A histidine on a β-strand, flanked in sequence by valine and isoleucine, is the most distinctive residue of this site on the Mth938 domain-containing protein. Nearby helices add acidic and hydrophobic side chains. The binder is a 64-residue minibinder. All structures and binding effects described here are inferred by computation, and none has been observed experimentally.

Target sequence: MTSPTVKALSWGIMEIPDVGNGKDFKLWPGGGREWNWGETGTRHRPGIQVSDIEELITKGATVVVLSRGFENKLRVDAGVLDYLADKNVSVHIAATPEAVTMYNSLAGTTLVGGLFHSTC

Starting binder: QSFTIIEFEYRFKGDSYARIYRRGKTYYVAVYLKLKNGETYSLFPKPSKEEAEKFAKEIKELFQ

Co-folded model of the target and the binder:
């Protein structure tokens, strides 16, 4: 299963041909979907939670890319690093443009998953 | 569970670093890169202290 790639990125919009177009996404080997922060109660602080990540792991990701938004306002909750360490999963965290570049470079050769936020 | 710090750190120009942590029997290399066009934080699990040290040294050499 290959992870879908991000074709285009701008403020507030990501274009992912095999998944859709929208503001926020979860992507994993073989698929993805829009990421609705209300499902888990995620906010910019304390940020991305374990409950946001679990689906990526269940879907087979062995490497995870987490975007913090264009302005790095989205944090990563401290428990996420512990959770991913327990699963022996490497993680990369960056502002959204760098995160998309890194994710796309990994998608051809690894079981990469990602969480992407295309505003602040 | 929190990471147990093993202070073995290479610092690079621009606040970048490679640092080794331990949790249980697994070692991790944290790599923080602060470059002109952005910053990234990565955490790589390694199966041993020796593998972690080798990786951290390779990272250091890439930025020397």

The binder's fourth strand pairs with the target's strand through backbone hydrogen bonds, from binder Tyr41 to target Ile93 and from binder Leu43 to target Val91. Every mutation is made in the binder, on the best design so far, called the template.

## Mutant 1

With Gln1 to Lys, Arg23 to Asp, Asn37 to Tyr and Ser42 to Tyr, the mutant ranks far lower than the template. No reliable pose is predicted. Arg23, on the second strand, had formed a salt bridge with target Asp86 and lain against Asp82, so an aspartate there would face like charges. Tyrosine may also crowd target His92, to which Ser42 was hydrogen-bonded. The loop residues 1 and 37 had only grazed the target.

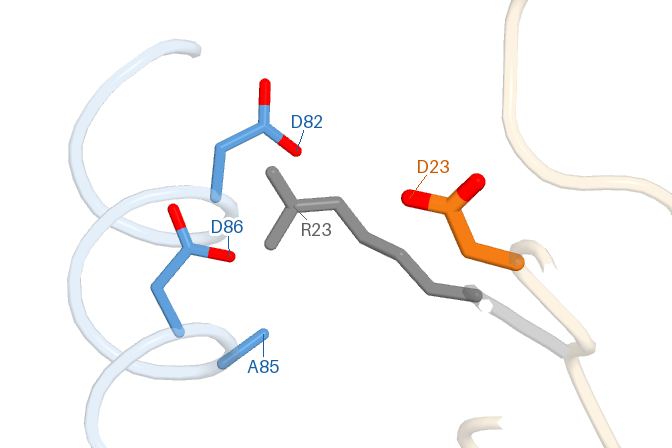
Arg23 to Asp, overlaid on the template's pose near target Asp82, Ala85 and Asp86, with the old side chain gray, the new one orange and target residues blue. These views use one predicted model apiece and draw its polar contacts as dashes; the discussion ignores those that don't recur across predictions.

## Mutant 2

Leu43 to Ile, in the pairing strand, underperforms in silico. The backbone hydrogen bond to target Val91 survives, and isoleucine adds packing against Val91 and Leu81, but binder Phe3 loses its contact with Leu81. The β-branched side chain may gain its place at a neighbour's expense.

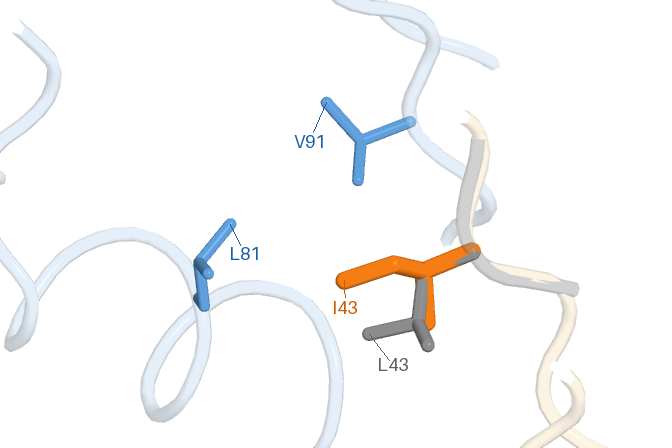
Leu43 to Ile beside target Leu81 and Val91.

## Mutant 3

Arg23 to Glu, Ser42 to Gly and Leu43 to Asn together come out far behind in the prediction, with no dependable pose. Glutamate brings negative charge toward the target's aspartates, glycine removes the hydroxyl that bonded to target His92, and asparagine puts a polar group near hydrophobic target residues. Any of these could contribute.

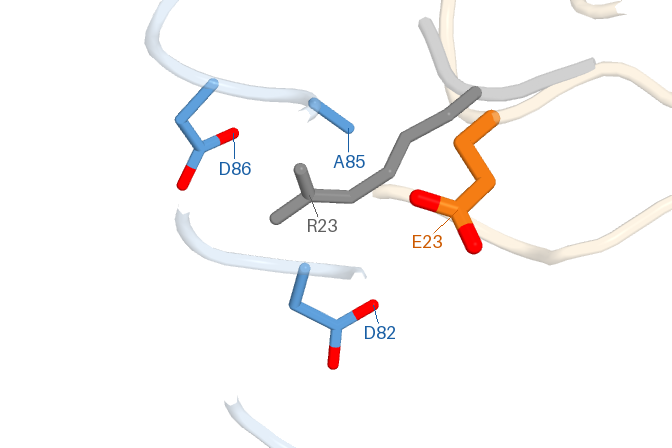
Arg23 to Glu, overlaid on the template's pose near target Asp82, Ala85 and Asp86.

## Mutant 4

Combining Tyr28 to His, Leu43 to Ile and Pro45 to Glu is far inferior by the score. The binder cannot be placed with confidence. Tyr28, on the third strand, had packed against target Ala85 and hydrogen-bonded to its backbone, while Pro45 had rested on target Asn88, Val89 and Ser90. A flexible, charged glutamate may replace that compact ring poorly, and Ile43 was already unfavourable alone.

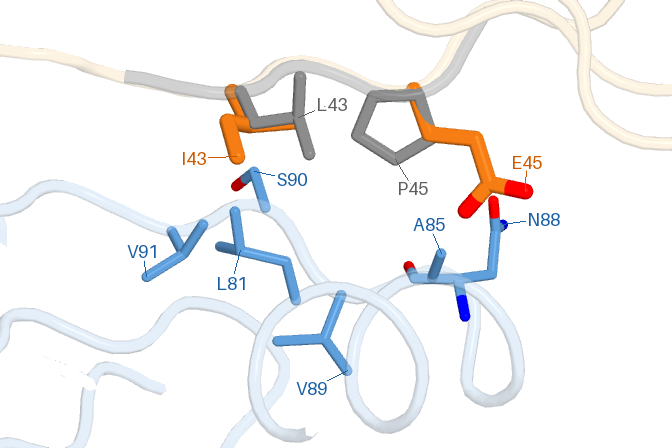
Leu43 to Ile and Pro45 to Glu, overlaid on the template's pose near target Leu81, Ala85 and Asn88 through Val91.

## Mutant 5

Thr40 to Ile outperforms the template in silico and replaces it. In the fourth strand, threonine had packed against target Ala94, and isoleucine keeps that contact while reaching Glu98 on a target helix. Both residues are β-branched and suit a strand, so the gain probably comes from the larger nonpolar surface, which can cover the aliphatic part of the glutamate.

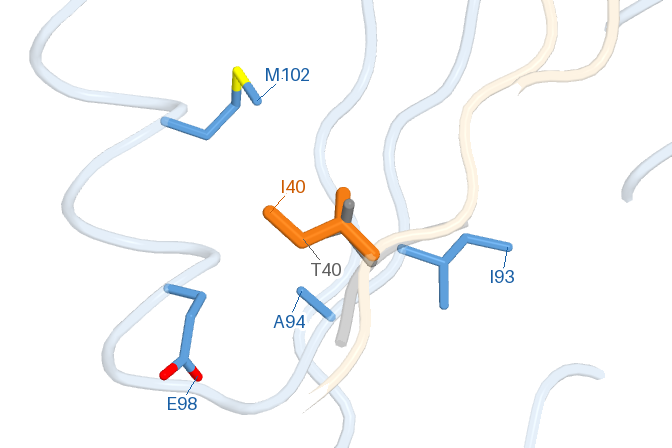
Thr40 to Ile among target Ile93, Ala94, Glu98 and Met102.

## Mutant 6

The modelled interaction gets much weaker with Arg23 to Phe, Glu39 to Ala, Ile40 to Ala and Leu43 to Ser. No credible complex emerges. In the template, Arg23 now forms salt bridges with both target Asp82 and Asp86, which phenylalanine cannot do. Ala40 and Ser43 also strip hydrophobic bulk from the pairing strand, where Glu39 had made only glancing contact.

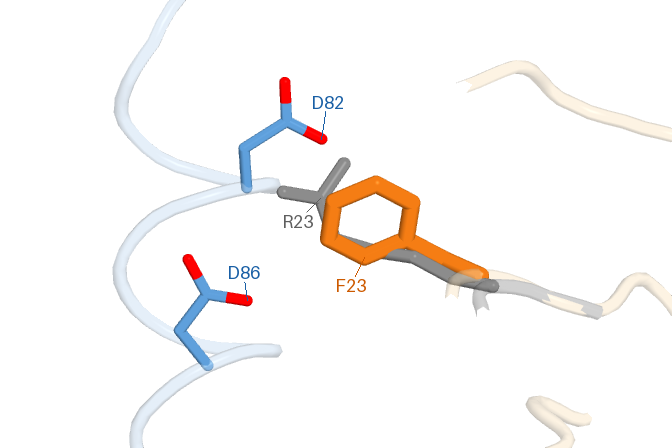
Arg23 to Phe, overlaid on the template's pose near target Asp82 and Asp86.

## Mutant 7

A mutant carrying Arg23 to Gln, Tyr28 to Asp, Ser42 to Asp and Leu43 to Phe ranks far lower. Its pose is uncertain, so the causes can only be inferred. Removing the arginine's charge and adding an aspartate opposite target Ala85 would make the binder more negative beside an acidic helix. The other mutations alter the contact with target His92 and enlarge a side chain in the paired strand.

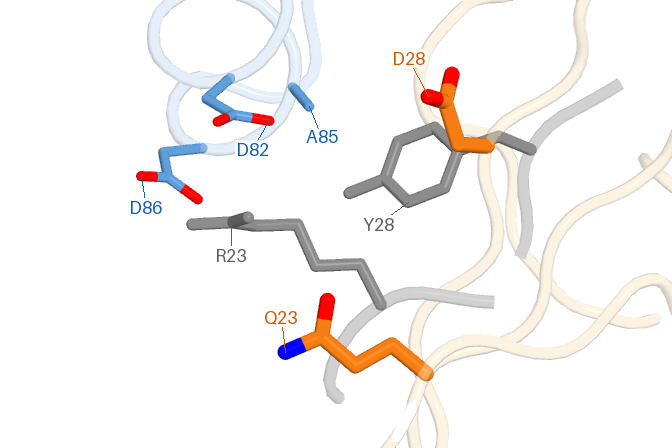
Arg23 to Gln and Tyr28 to Asp, overlaid on the template's pose near target Asp82, Ala85 and Asp86.

## Mutant 8

Thr26 to Lys, on the third strand, leaves the ranking essentially unchanged and is not kept. Threonine had no lasting target contact, and lysine only brushes target Asp86, without a salt bridge. Binder Tyr28 loses its hydrogen bond to target Ala85, and binder Ile40 its packing on target Glu98, with little apparent net effect.

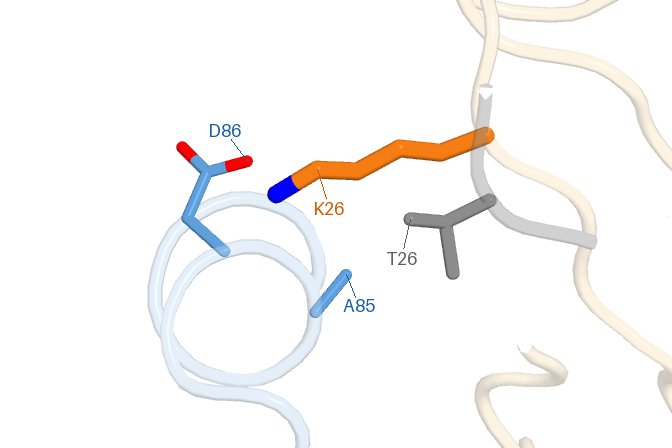
Thr26 to Lys near target Ala85 and Asp86.

## Mutant 9

Asn37 to Ser comes out level in the prediction, and the template stands. The asparagine in this loop made no persistent contact, and serine merely skims target Glu98. Exchanging small polar residues at the rim seems to matter little.

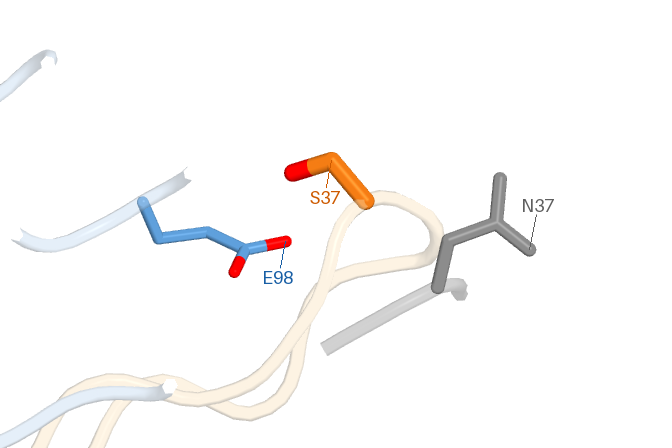
Asn37 to Ser near target Glu98, with the template overlaid on the mutant's pose.

## Mutant 10

With Tyr28 to Glu, Ser42 to Glu and Phe44 to Met, the design underperforms heavily in silico and has no trustworthy pose. Ser42 and Phe44 project from the same face of the strand, and both had packed against target His92. Replacing them probably disturbs that fit, while Glu28 brings another carboxylate toward the target's acidic helix.

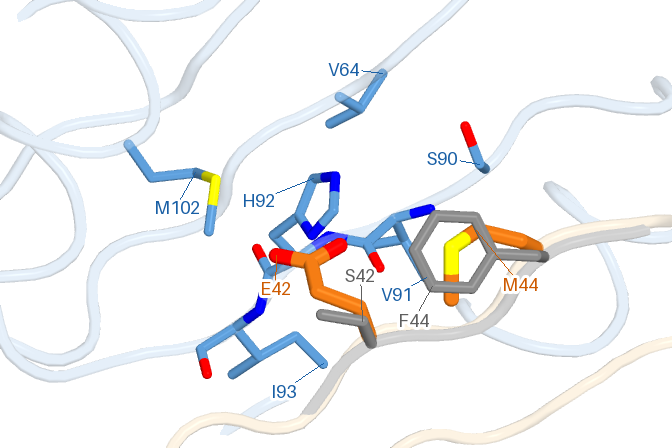
Ser42 to Glu and Phe44 to Met, overlaid on the template's pose near target Val64, Ser90 through Ile93 and Met102.

## Mutant 11

Thr26 to Lys, Tyr28 to His, Tyr41 to Phe and Lys60 to Gln together rank far lower. Position 28 loses contact with target Ala85, and Phe41 lies against target His92 without the backbone hydrogen bond to Ile93 that Tyr41 made. Neither position 26 nor position 60, in the binder's helix, holds a contact before or after. The strand pairing appears to have shifted, but the contacts do not reveal which mutation is responsible.

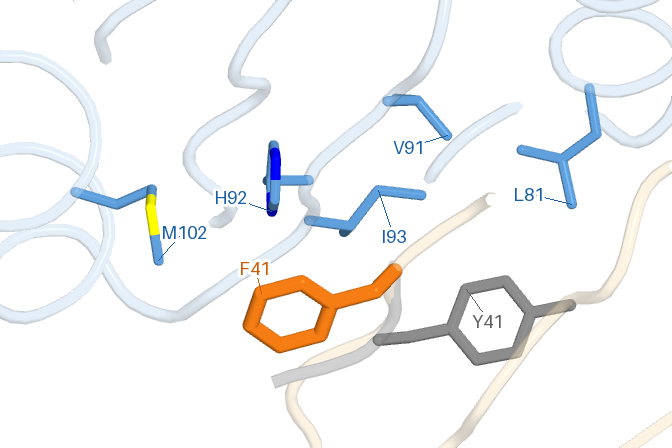
Tyr41 to Phe with target Leu81, Val91, His92, Ile93 and Met102.

## Mutant 12

The combination of Arg23 to Lys, Glu39 to Phe and Ile40 to Met is inferior by the score. Lysine keeps the salt bridge to target Asp82 but not to Asp86, and binder Tyr28 loses its hydrogen bond to target Ala85. Phe39, like the glutamate, hardly engages the target. Met40 extends the packing to target Met102, while binder Leu35 and Leu43 gain contacts with target Glu98 and Leu81, respectively. These additions may fail to offset the loss of arginine's broad guanidinium group, which spanned both aspartates.

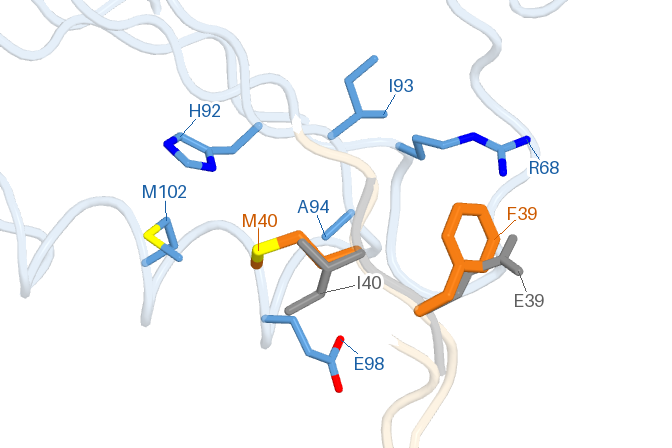
Ile40 to Met and Glu39 to Phe near target Arg68, His92, Ile93, Ala94, Glu98 and Met102.

## Mutant 13

Arg23 to Glu, Glu39 to Asp and Pro45 to Val make the modelled interaction much weaker, leaving no well-defined pose. The change at 39 is conservative and peripheral. Likelier causes are the charge reversal facing target Asp82 and Asp86 and the loss of the proline ring from target Asn88, Val89 and Ser90.

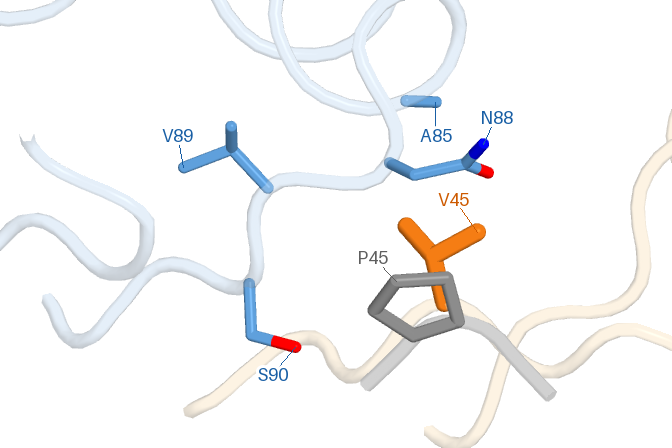
Pro45 to Val near target Ala85, Asn88, Val89 and Ser90.

## Mutant 14

On its own, Pro45 to Thr comes out far behind in the prediction. Threonine still touches target Asn88 but no longer packs against Val89 or Ser90. Proline's rigid ring probably both fits this surface and fixes the shape of the end of the pairing strand, which could also bear on the mutants carrying glutamate or valine here.

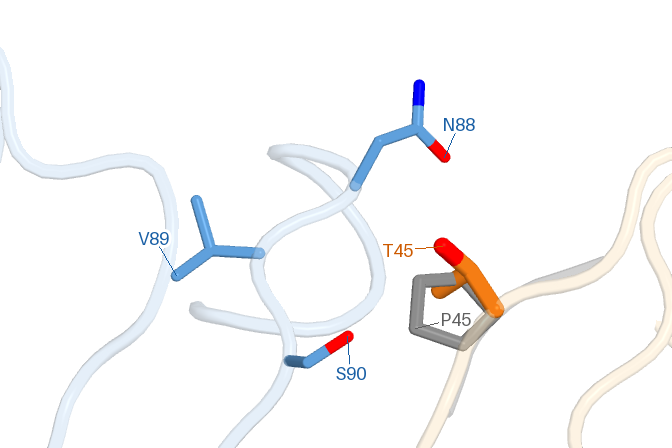
Pro45 to Thr beside target Asn88, Val89 and Ser90.

## Mutant 15

With Gln1 to Ser, Ile5 to Asn, Tyr41 to Phe and Phe63 to Tyr, the mutant ranks higher and becomes the template. Phe41 retains the backbone hydrogen bond to target Ile93 and adds packing on Leu81, a plausible fit for a ring without a hydroxyl. Ser1 lightly touches target Ala78, Leu81 and Asp82, where glutamine had no stable contact, and binder Ser2 gains hydrogen bonds to Asp82. Loop position 5 and helix position 63 stay out of contact. No single mutation can be credited, and Phe41 sat differently in mutant 11.

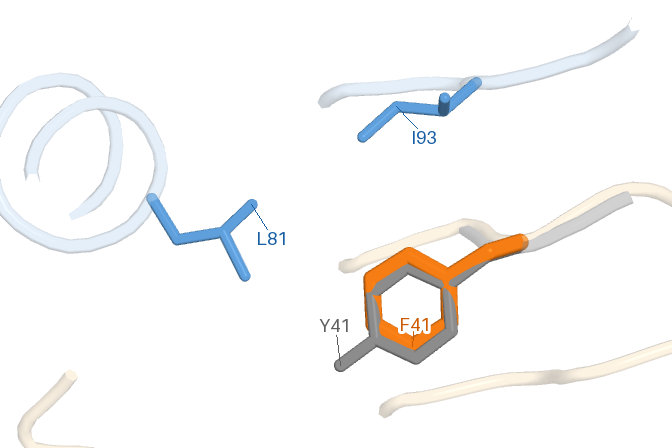
Tyr41 to Phe with target Leu81 and Ile93.

## Mutant 16

Tyr28 to His, Asn37 to Ser and Glu50 to Lys are together superior by the score, and all are carried forward. Histidine keeps the packing on target Ala85 but gives up the hydrogen bond to its backbone. Position 37 still only grazes target Glu98, and helix position 50 touches the target in neither form. The contacts do not explain the gain. His28 also appeared in mutants 4 and 11, so its effect may depend on the mutations accompanying it.

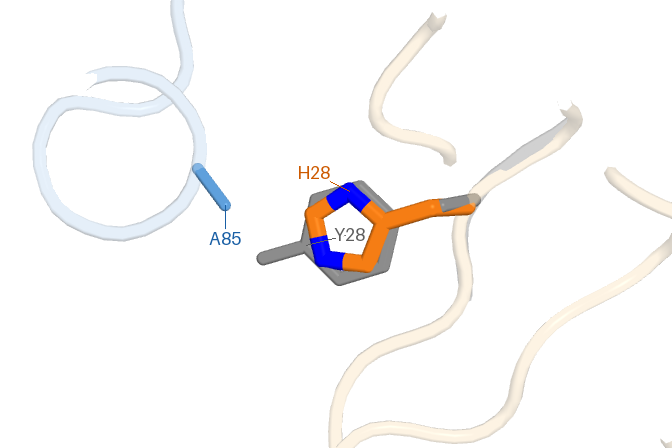
Tyr28 to His beside target Ala85.

## Mutant 17

The mutant with Ser2 to Asn, Ser37 to Lys, Phe41 to Asn and Phe44 to Gln underperforms in silico. Asn2 keeps the backbone hydrogen bond to target Asp82 but loses serine's side-chain bond. Asn41 still pairs with target Ile93, yet no longer packs on Leu81. Gln44 retains contact with target His92 and adds Ser90, while Lys37 remains marginal to target Glu98. The strand pairing survives, so the decline plausibly reflects poorer side-chain contacts.

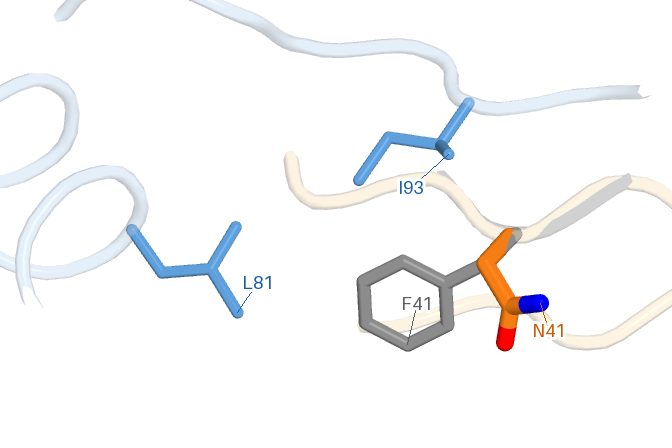
Phe41 to Asn with target Leu81 and Ile93.

## Mutant 18

Lys36 to Glu ranks about the same as the template and is not adopted. Neither residue at this loop position holds a target contact, which probably explains why reversing the charge is tolerated.

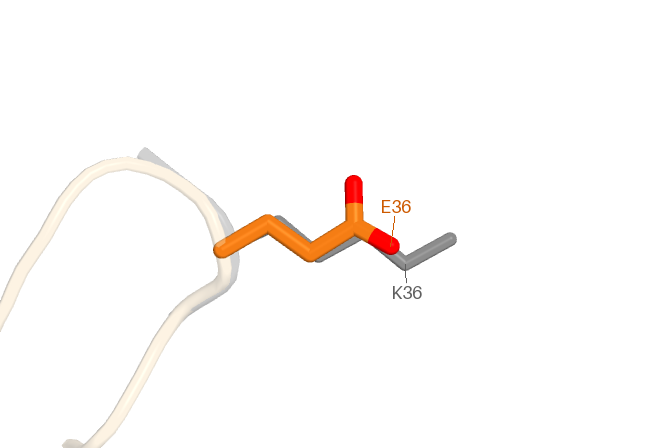
Lys36 to Glu, with no target residue close enough to be drawn.

## What the predictions favor

The best design overall is mutant 16, which ranks far higher than the starting binder and has a confidently predicted interface. It carries Gln1 to Ser, Ile5 to Asn, Tyr28 to His, Asn37 to Ser, Thr40 to Ile, Tyr41 to Phe, Glu50 to Lys and Phe63 to Tyr.

Final binder: SSFTNIEFEYRFKGDSYARIYRRGKTYHVAVYLKLKSGEIFSLFPKPSKKEAEKFAKEIKELYQ

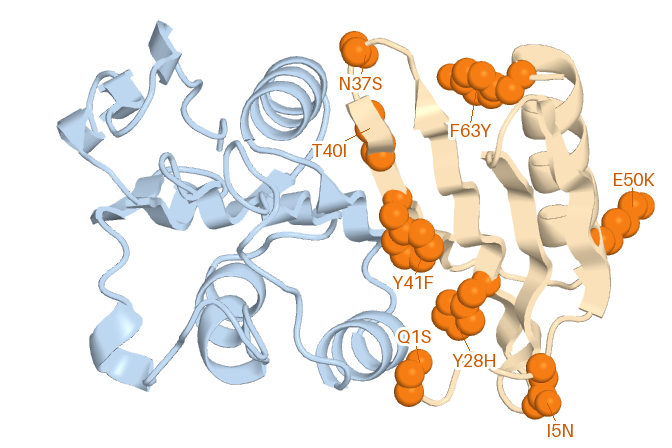
The final complex, with the target pale blue, the binder pale orange and side chains that differ from the start as orange spheres.

The predictions favor a binder strand whose backbone pairs with target Val91 and Ile93. Along it, hydrophobic Ile40 covers target Ala94, Glu98 and Met102, while Phe41 and Leu43 join binder Phe3 around target Leu81. Small, polar Ser42 and aromatic Phe44 meet target His92, and rigid Pro45 rests on target Asn88 through Ser90. Single mutations support the choices at 40, 43 and 45, whereas the other preferences rest on combined mutants or modelled contacts.

At the target's acidic helix, the models favor Arg23 bridging Asp82 and Asp86, Ser2 hydrogen-bonding to Asp82, and a ring at binder position 28 packing on Ala85. Binder positions 26, 36 and 37 tolerate the single mutations tried. The changes to avoid are replacing Pro45, putting isoleucine at 43 and, less certainly, removing Arg23, placing acidic residues at 28 or 42, or making the strand's hydrophobic positions polar.